Redesigning a minibinder for an Actinoplanes DUF3168 protein

The chemical problem at this site was to cover exposed aromatic and aliphatic side chains while accommodating the arginines and carboxylates among them. The target was a DUF3168 domain-containing protein from Actinoplanes, possibly a single domain of it, and the binder had 92 residues. All structures and outcomes here came from computation, and none was measured.

Target sequence: MDYSAIAAGLAAAAAGCTYPGPDGTPRHLLAHGWAPEHVDPPSFEVGEIAIDGDQSFSDDTGSAIETGLITCRVYVARSGAAEAAHELLRLLLRSHGPSSIKAALEADRTLGGVVDALVVERRTGYGMYDVAGVTYYGARFEVRVWGRSG

Starting binder: QRYSPRDKLPSSLNLELDGRKMTLTPNLIRFFLTLARNNGVIEEDVFEDDDDDFDEDEDEVVEFDYSEEEIKAILKKNTPHIVSYMEKFQSQ

A model of the two together, with the target as the first chain:
């Protein structure tokens, strides 16, 4: 699978997610296909990629299906009222709606043909994250992808 | 292990699709069930109205809670898409 294209596709998909800004006007989630050195929250990043195995179909196929697990992260600022920060993070963690990162990532379950299937397999790790000496509230999204090995 | 009971897929599944015998691992079972869901063979929205609160203390994991017989039935119903996918592996 083309993991550079997958990372870019996941970031583009996450950027379709919206959240209420300080004035209530919808804003698009800032998203990167990599982990930036400095975070500008609320933001999404594609992190670690693990090749989790491959399988041949029986008989004469020269190729296998490959599966990968991609860890993505979301951050929200701790500045301001802590209650508002947690409300925003929970909103981004919903299963459905315009602010659901899961729904945004799954909106095109082939990422325009870059993968054969995609699912947000797990939402986990709600808590605090230290990035370059700054602490954020955040969570992880474990994205399972399947495609041809190659 | 702290994973959900939802990971109770068979360790292997023998089936025949379009005259092809195959043995599926849990990862391939999960893949083909995901394809069936994406192709509308499995209903995915029946149980998720507006009551989807994230539990901070628990992971939320995609689950397939089907018996081996139900899995075979779902995959047999999704045979056209599975066969089409396998033909891509043969570079045709």
């Amino acid at each position: 699978m083309d993991y550079s294209a997958i990372a870019a596709g996941l970031a583009a998909a996450a950027a379709g997610c919206t959240y209420p800004g300080p004035d209530g006007t919808p804003r698009h989630l800032l998203a990167h296909g990599w982990a930036p050195e400095h975070v500008d929250p609320p933001s999404f990043e594609v992190g670690e990629i693990a090749i989790d195995g491959d399988q041949s179909f029986s008989d004469d196929t020269g190729s296998a299906i490959e599966t990968g697990l991609i860890t993505c992260r979301v951050y929200v600022a701790r500045s301001g009222a802590a209650e508002a920060a947690h409300e925003l993070l929970r909103l981004l963690l919903r299963s459905h709606g315009p602010s659901s990162i899961k729904a945004a990532l799954e909106a095109d379950r082939t990422l325009g043909g870059v993968v054969d299937a995609l699912v947000v397999e797990r939402r986990t790790g709600y808590g605090m994250y230290d990035v370059a000496g700054v602490t954020y509230y955040g969570a992880r999204f474990e994205v399972r992808v399947w495609g041809r090995s190659g | 292990q702290r994973y959900s009971p939802r990971d109770k897929l068979p360790s292997s599944l023998n089936l025949e699709l379009d005259g092809r015998k195959m043995t599926l691992t849990p990862n391939l079972i999960r893949f083909f069930l995901t394809l069936a869901r994406n192709n509308g063979v499995i209903e995915e929205d029946v149980f998720e109205d507006d009551d989807d609160d994230f539990d901070e203390d628990e992971d939320e994991v995609v689950e397939f809670d089907y018996s081996e017989e139900e899995i075979k039935a779902i995959l047999k119903k999704n045979t056209p898409h599975i066969v089409s996918y396998m033909e891509k592996f043969q570079s045709q």

In the starting design, which was the first lead, two helices gathered around the target's F57, I65 and W146. A long acidic loop between them reached toward the target's R109 and R123.

1. Predicted affinity for the target after E60P + Y85S was reduced. The mutant could not be placed on the target with confidence. Binder E60, in the loop, had made no stable contact, whereas Y85, in the second helix, had rested on target F57, I65 and D116 and hydrogen-bonded to D116. Losing that ring was a plausible cause, but proline also constrains a backbone, and the edits were never separated.

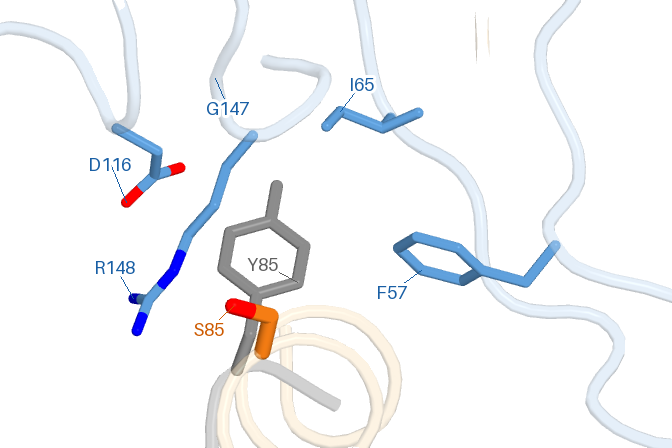
Y85S beside target F57, I65 and D116, with the old side chain gray, the new one orange and target residues blue. In every panel, a dashed line is a polar contact in that particular model; the text counts only contacts that most of the models share.

2. In silico, the T34R mutant's affinity fell far below that of the current lead. Binder T34, in the first helix, had lain against target W146, and with arginine no reliable pose emerged. A long, charged side chain probably fitted poorly where a compact one had met the indole.

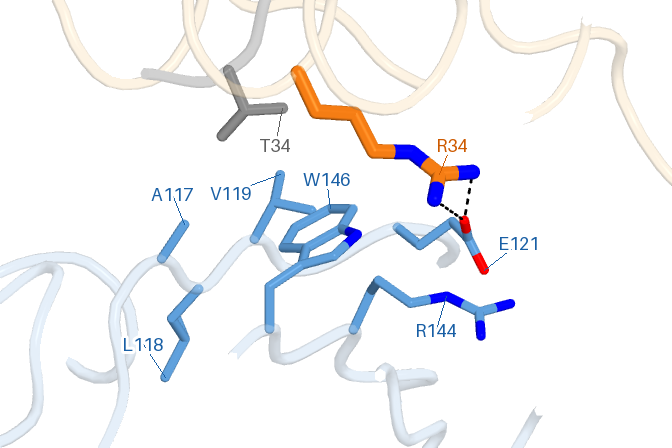
T34R with target A117, V119, R144 and W146.

3. For F89A, the computed verdict was a roughly equivalent binder. The ring, in the second helix, had covered target F57, S63, A64, I65 and R148. Alanine made only backbone hydrogen bonds to S63 and R148, but the pose shifted and binder D59 found target T124. That rearrangement may have offset the lost packing. The edit was not kept.

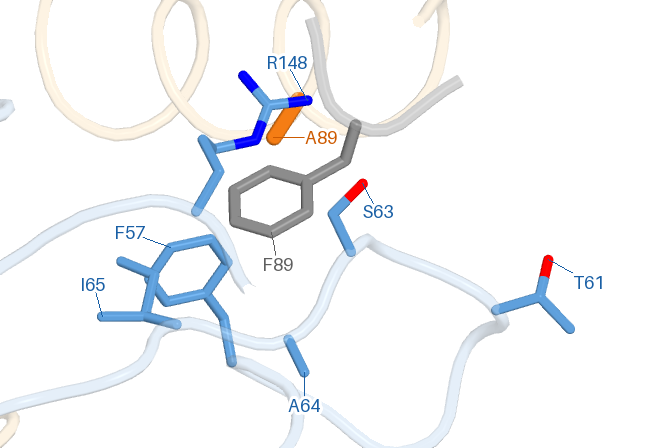
F89A with target F57, S63, I65 and R148.

4. Modelled affinity after E60D was essentially unchanged. Where glutamate had lacked a steady partner, aspartate lay against target R123, forming a salt bridge and a backbone-to-backbone hydrogen bond. Such exposed polar contacts may barely repay the cost of displacing water. The starting design remained the lead.

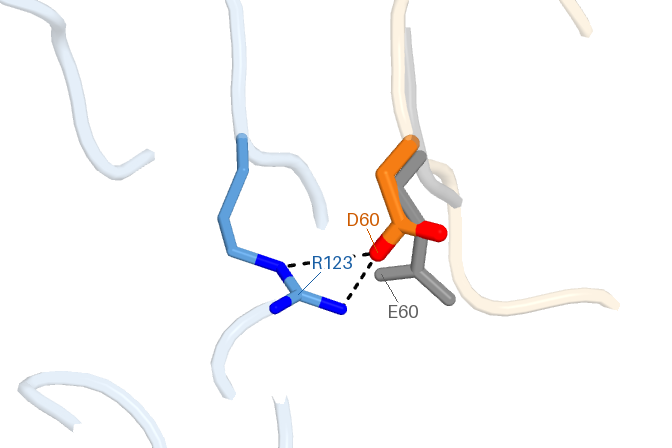
E60D with target R123.

5. In silico, the R30L mutant's affinity rose far above that of the current lead. Both side chains, projecting from the first helix, packed against target W146. Leucine presumably covered the indole without bringing a positive charge near target R144. Elsewhere, binder P5 settled on target E121 and binder R6 paired with target D52, although R6 also approached R144 and binder Y85 left target I65. R30L was carried forward as the new lead.

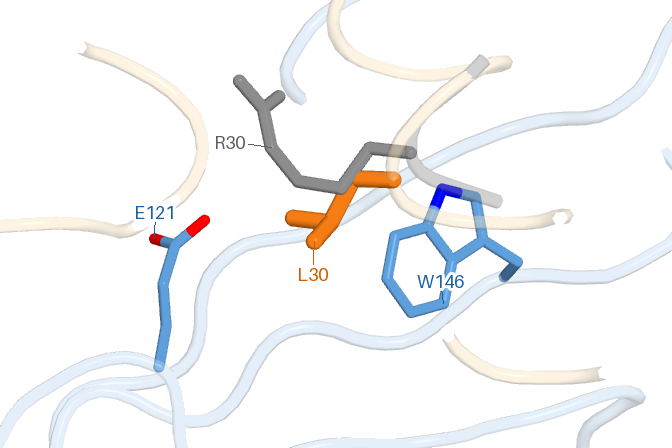
R30L with target E121 and W146.

6. For E44R + E60D, the computed verdict was a severely impaired binder. Reversing the charge at loop position 44 abolished its salt bridge to target R109. In this lead, binder E60 had engaged target R123 through both backbone and side chain, while aspartate turned to R122 and T124 instead. Because E60D had been neutral earlier, E44R was the likelier culprit, but that earlier test predated R30L and could not settle the matter.

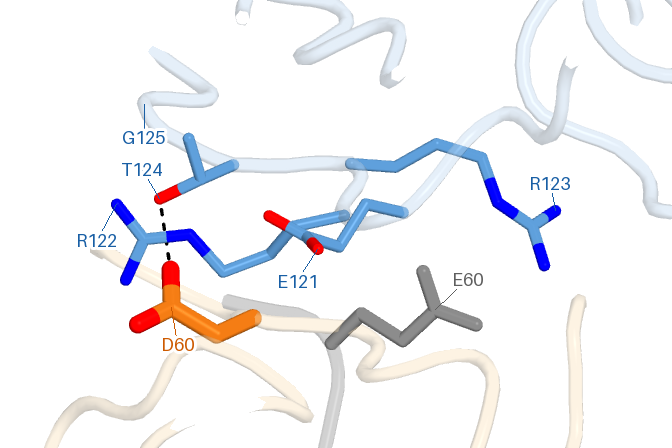
E60D with target R122, R123 and T124.

7. Predicted affinity after E44D stayed about the same. The shorter acid preserved the salt bridge to target R109, suggesting that charge mattered more than reach here. Binder D52 lost its pairing with target R123 at no evident cost. The lead did not change.

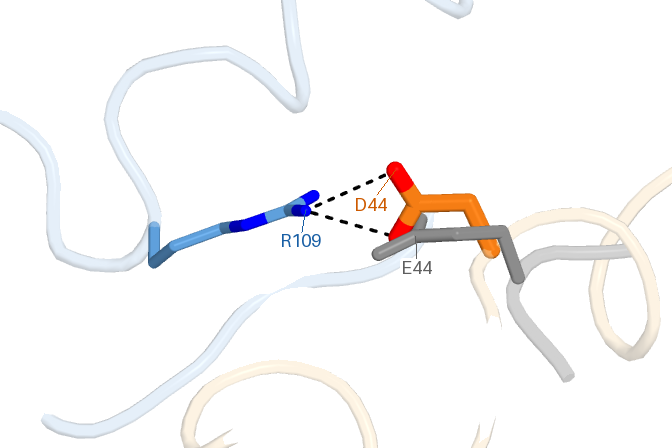
E44D with target R109.

8. In silico, the D52G mutant's affinity was on par with that of the current lead. This loop aspartate had touched target R94, hydrogen-bonded to S95 and paired with R123, and glycine did none of that. However, binder D49 and D51 picked up contacts with target S95, and D51 also with R94, so neighbors apparently filled in. The edit was not adopted.

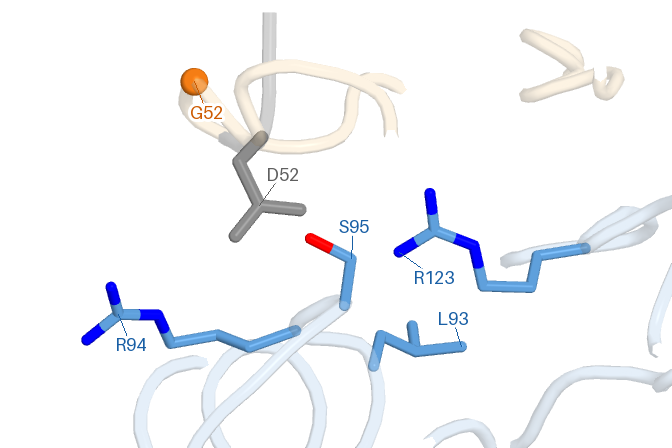
D52G with target R94, S95 and R123.

9. For M22I + D55N, the computed verdict was an impaired binder. Binder M22, on a strand, had only grazed target F57, and isoleucine lost even that. In the loop, neutralizing D55 removed a salt bridge to target R90, and the backbone hydrogen bond from binder F54 to R90 also disappeared. A looser hold on that arginine would explain the decline, though either edit could have contributed.

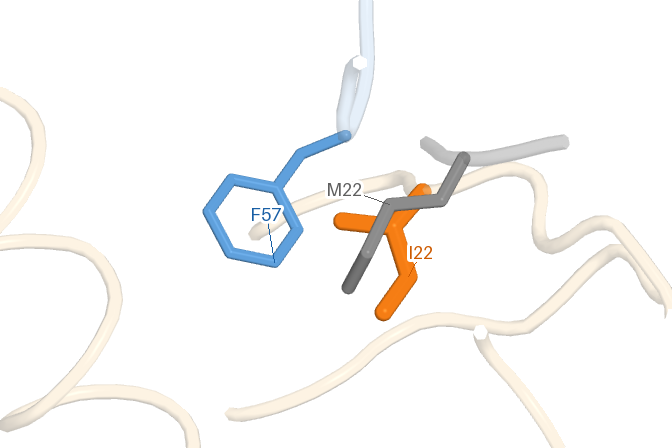
M22I with target F57.

10. Modelled affinity after E48Y + D59N was reduced. Tyrosine at loop position 48 stayed against target K102 and replaced an unfavorable approach to E106 with a hydrogen bond, but gave up the bond to H96. Asparagine at 59 kept target T124 while losing the salt bridge to R122 and the hydrogen bond to the G125 backbone. The loop had shed negative charge beside basic target residues, a reasonable explanation that could not be assigned to one edit.

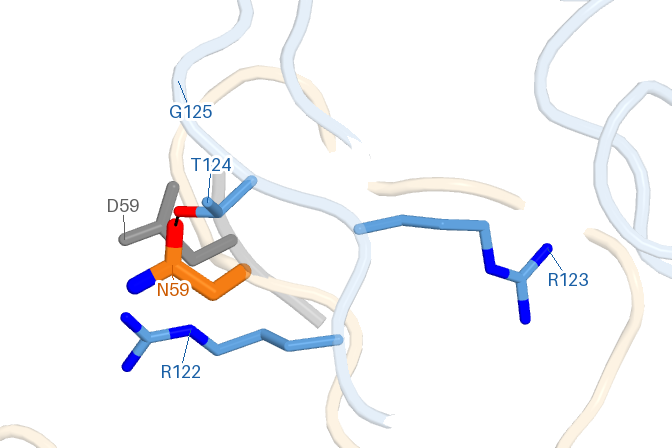
D59N with target R122, T124 and G125.

11. In silico, the R37D mutant's affinity dropped steeply relative to the current lead. Binder R37, in the first helix, had sat near the like charges of target K102 and R109, but it also formed a salt bridge with E106. Aspartate paired with R109 instead, and binder E44 lost its own bridge to that residue. Relieving the apparent repulsion thus seemed to sacrifice the E106 pairing and merely compete for an arginine that already had a partner.

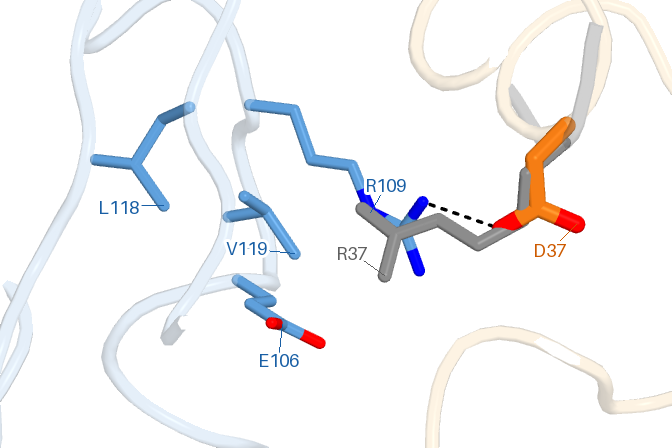
R37D with target E106 and R109.

12. For F47Q + F54A, the computed verdict was a greatly impaired binder. In the loop, F47 had lain on target V119, and F54 had packed against L93 and R123 with a backbone hydrogen bond to R90. Glutamine held no steady contact, and alanine only brushed target R90 and Y126. The rings probably served as nonpolar anchors for a very polar loop, although their separate contributions remained unknown.

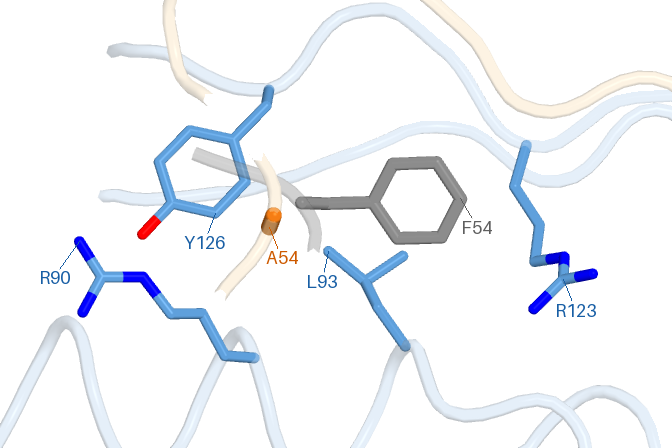
F54A with target R90, L93, R123 and Y126.

13. Predicted affinity after E48D hardly moved. Aspartate retained the hydrogen bond to target H96, added packing on S95 and H96, and formed a salt bridge to K102. It still lay near the negative charge of target E106, and binder D52 lost its bridge to target R123, so gains and losses may have cancelled. The R30L design stayed the lead.

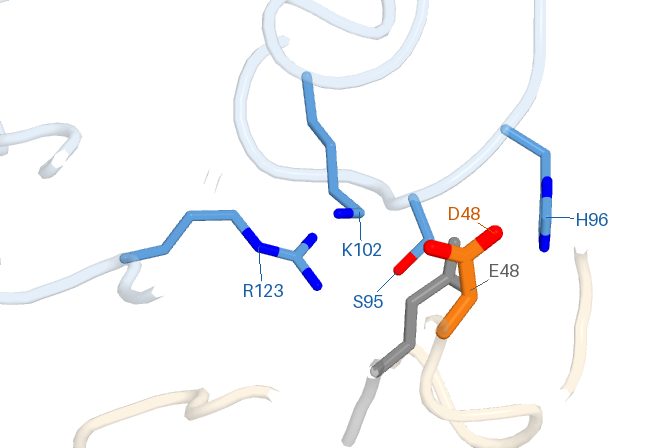
E48D with target S95, H96 and K102.

14. In silico, the D49W + V62L mutant's affinity improved over the current lead. Both original loop residues had been marginal, with D49 skimming target R123 and V62 skimming target E121. Tryptophan settled among target S95, K102, V120, R122, R123 and F141 and hydrogen-bonded to the L93 backbone, while its own backbone bonded to S95. Such a pocket would suit a broad ring bearing a hydrogen-bond donor. Leucine packed on target E121, and their backbones hydrogen-bonded. Neither edit was tested alone, and both were carried into the new lead.

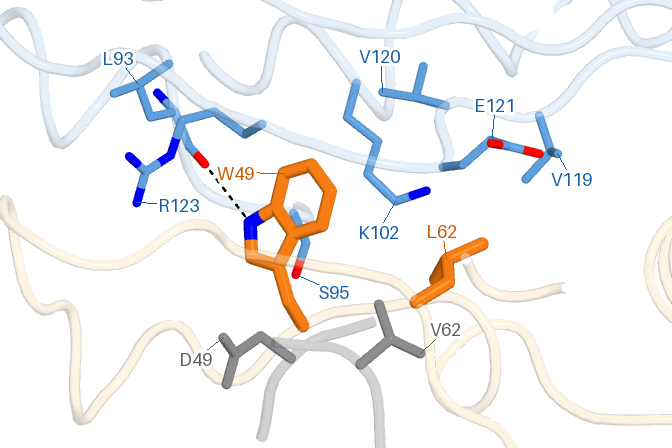
D49W + V62L with target L93, S95, K102, V120, E121 and R123.

15. For L62E, the computed verdict was a much weaker binder. Glutamate lost both the packing and the backbone hydrogen bond to target E121, which binder S4 and R6 contacted instead. Binder N27 and F47 also lost hydrogen bonds to the target. Since valine had been tolerated with little contact, repulsion from E121 seemed a likely addition to the cost of losing leucine.

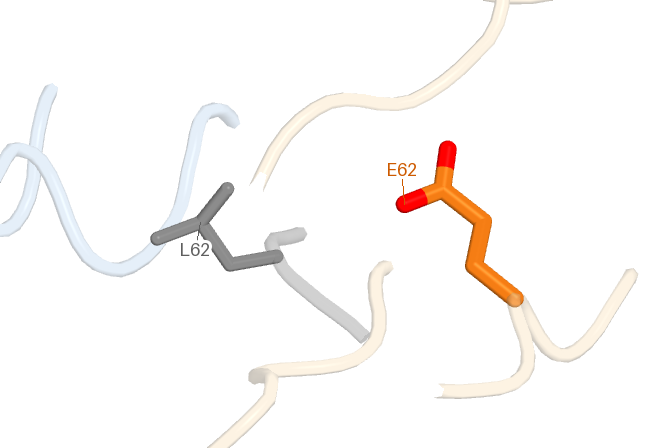
L62E with the old binder laid onto the new pose, and no target residue near enough to draw.

16. Modelled affinity after V61H was reduced. Histidine packed on target R122 as valine had, so the local contacts did not explain the decline. Farther back along the loop, binder D51 and E56 lost their salt bridges to target R94 and R90, respectively, hinting at a wider disturbance. The edit was dropped.

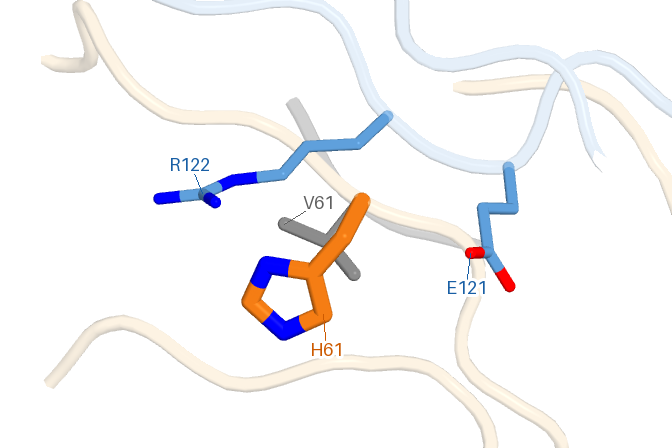
V61H with target E121 and R122.

The best design overall was R30L + D49W + V62L. Its interface was modelled with confidence, and its predicted binding was far better than that of the start.

Final binder: QRYSPRDKLPSSLNLELDGRKMTLTPNLILFFLTLARNNGVIEEDVFEWDDDDFDEDEDEVLEFDYSEEEIKAILKKNTPHIVSYMEKFQSQ

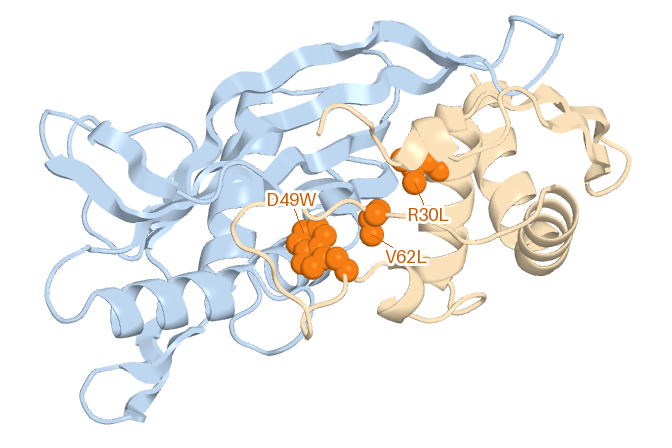
The final complex, with the target pale blue, the binder pale orange and side chains that differ from the start as orange spheres.

For this target, the predictions favored nonpolar packing supported by well-placed charges. Against target W146, they preferred leucine at binder position 30 and threonine at 34 over arginine at either. Binder L28, F31, F32, Y85 and F89 covered the patch around target F57 and I65, although F89 could be replaced. In the loop, the favored arrangement kept aromatic rings at 47 and 54, a small nonpolar residue at 61, and the combination of tryptophan at 49, in the pocket by target V120 and F141, with leucine at 62.

Among the charges, the predictions favored arginine at binder position 37 for target E106 and either acid at 44 for target R109. Less certainly, they supported acids at 55 and 59, near target R90 and R122. Swapping glutamate for aspartate or removing binder D52 made little difference. The changes to avoid were reversing the charge at 37 or probably 44, stripping both loop rings, and placing an acid at 62 opposite target E121.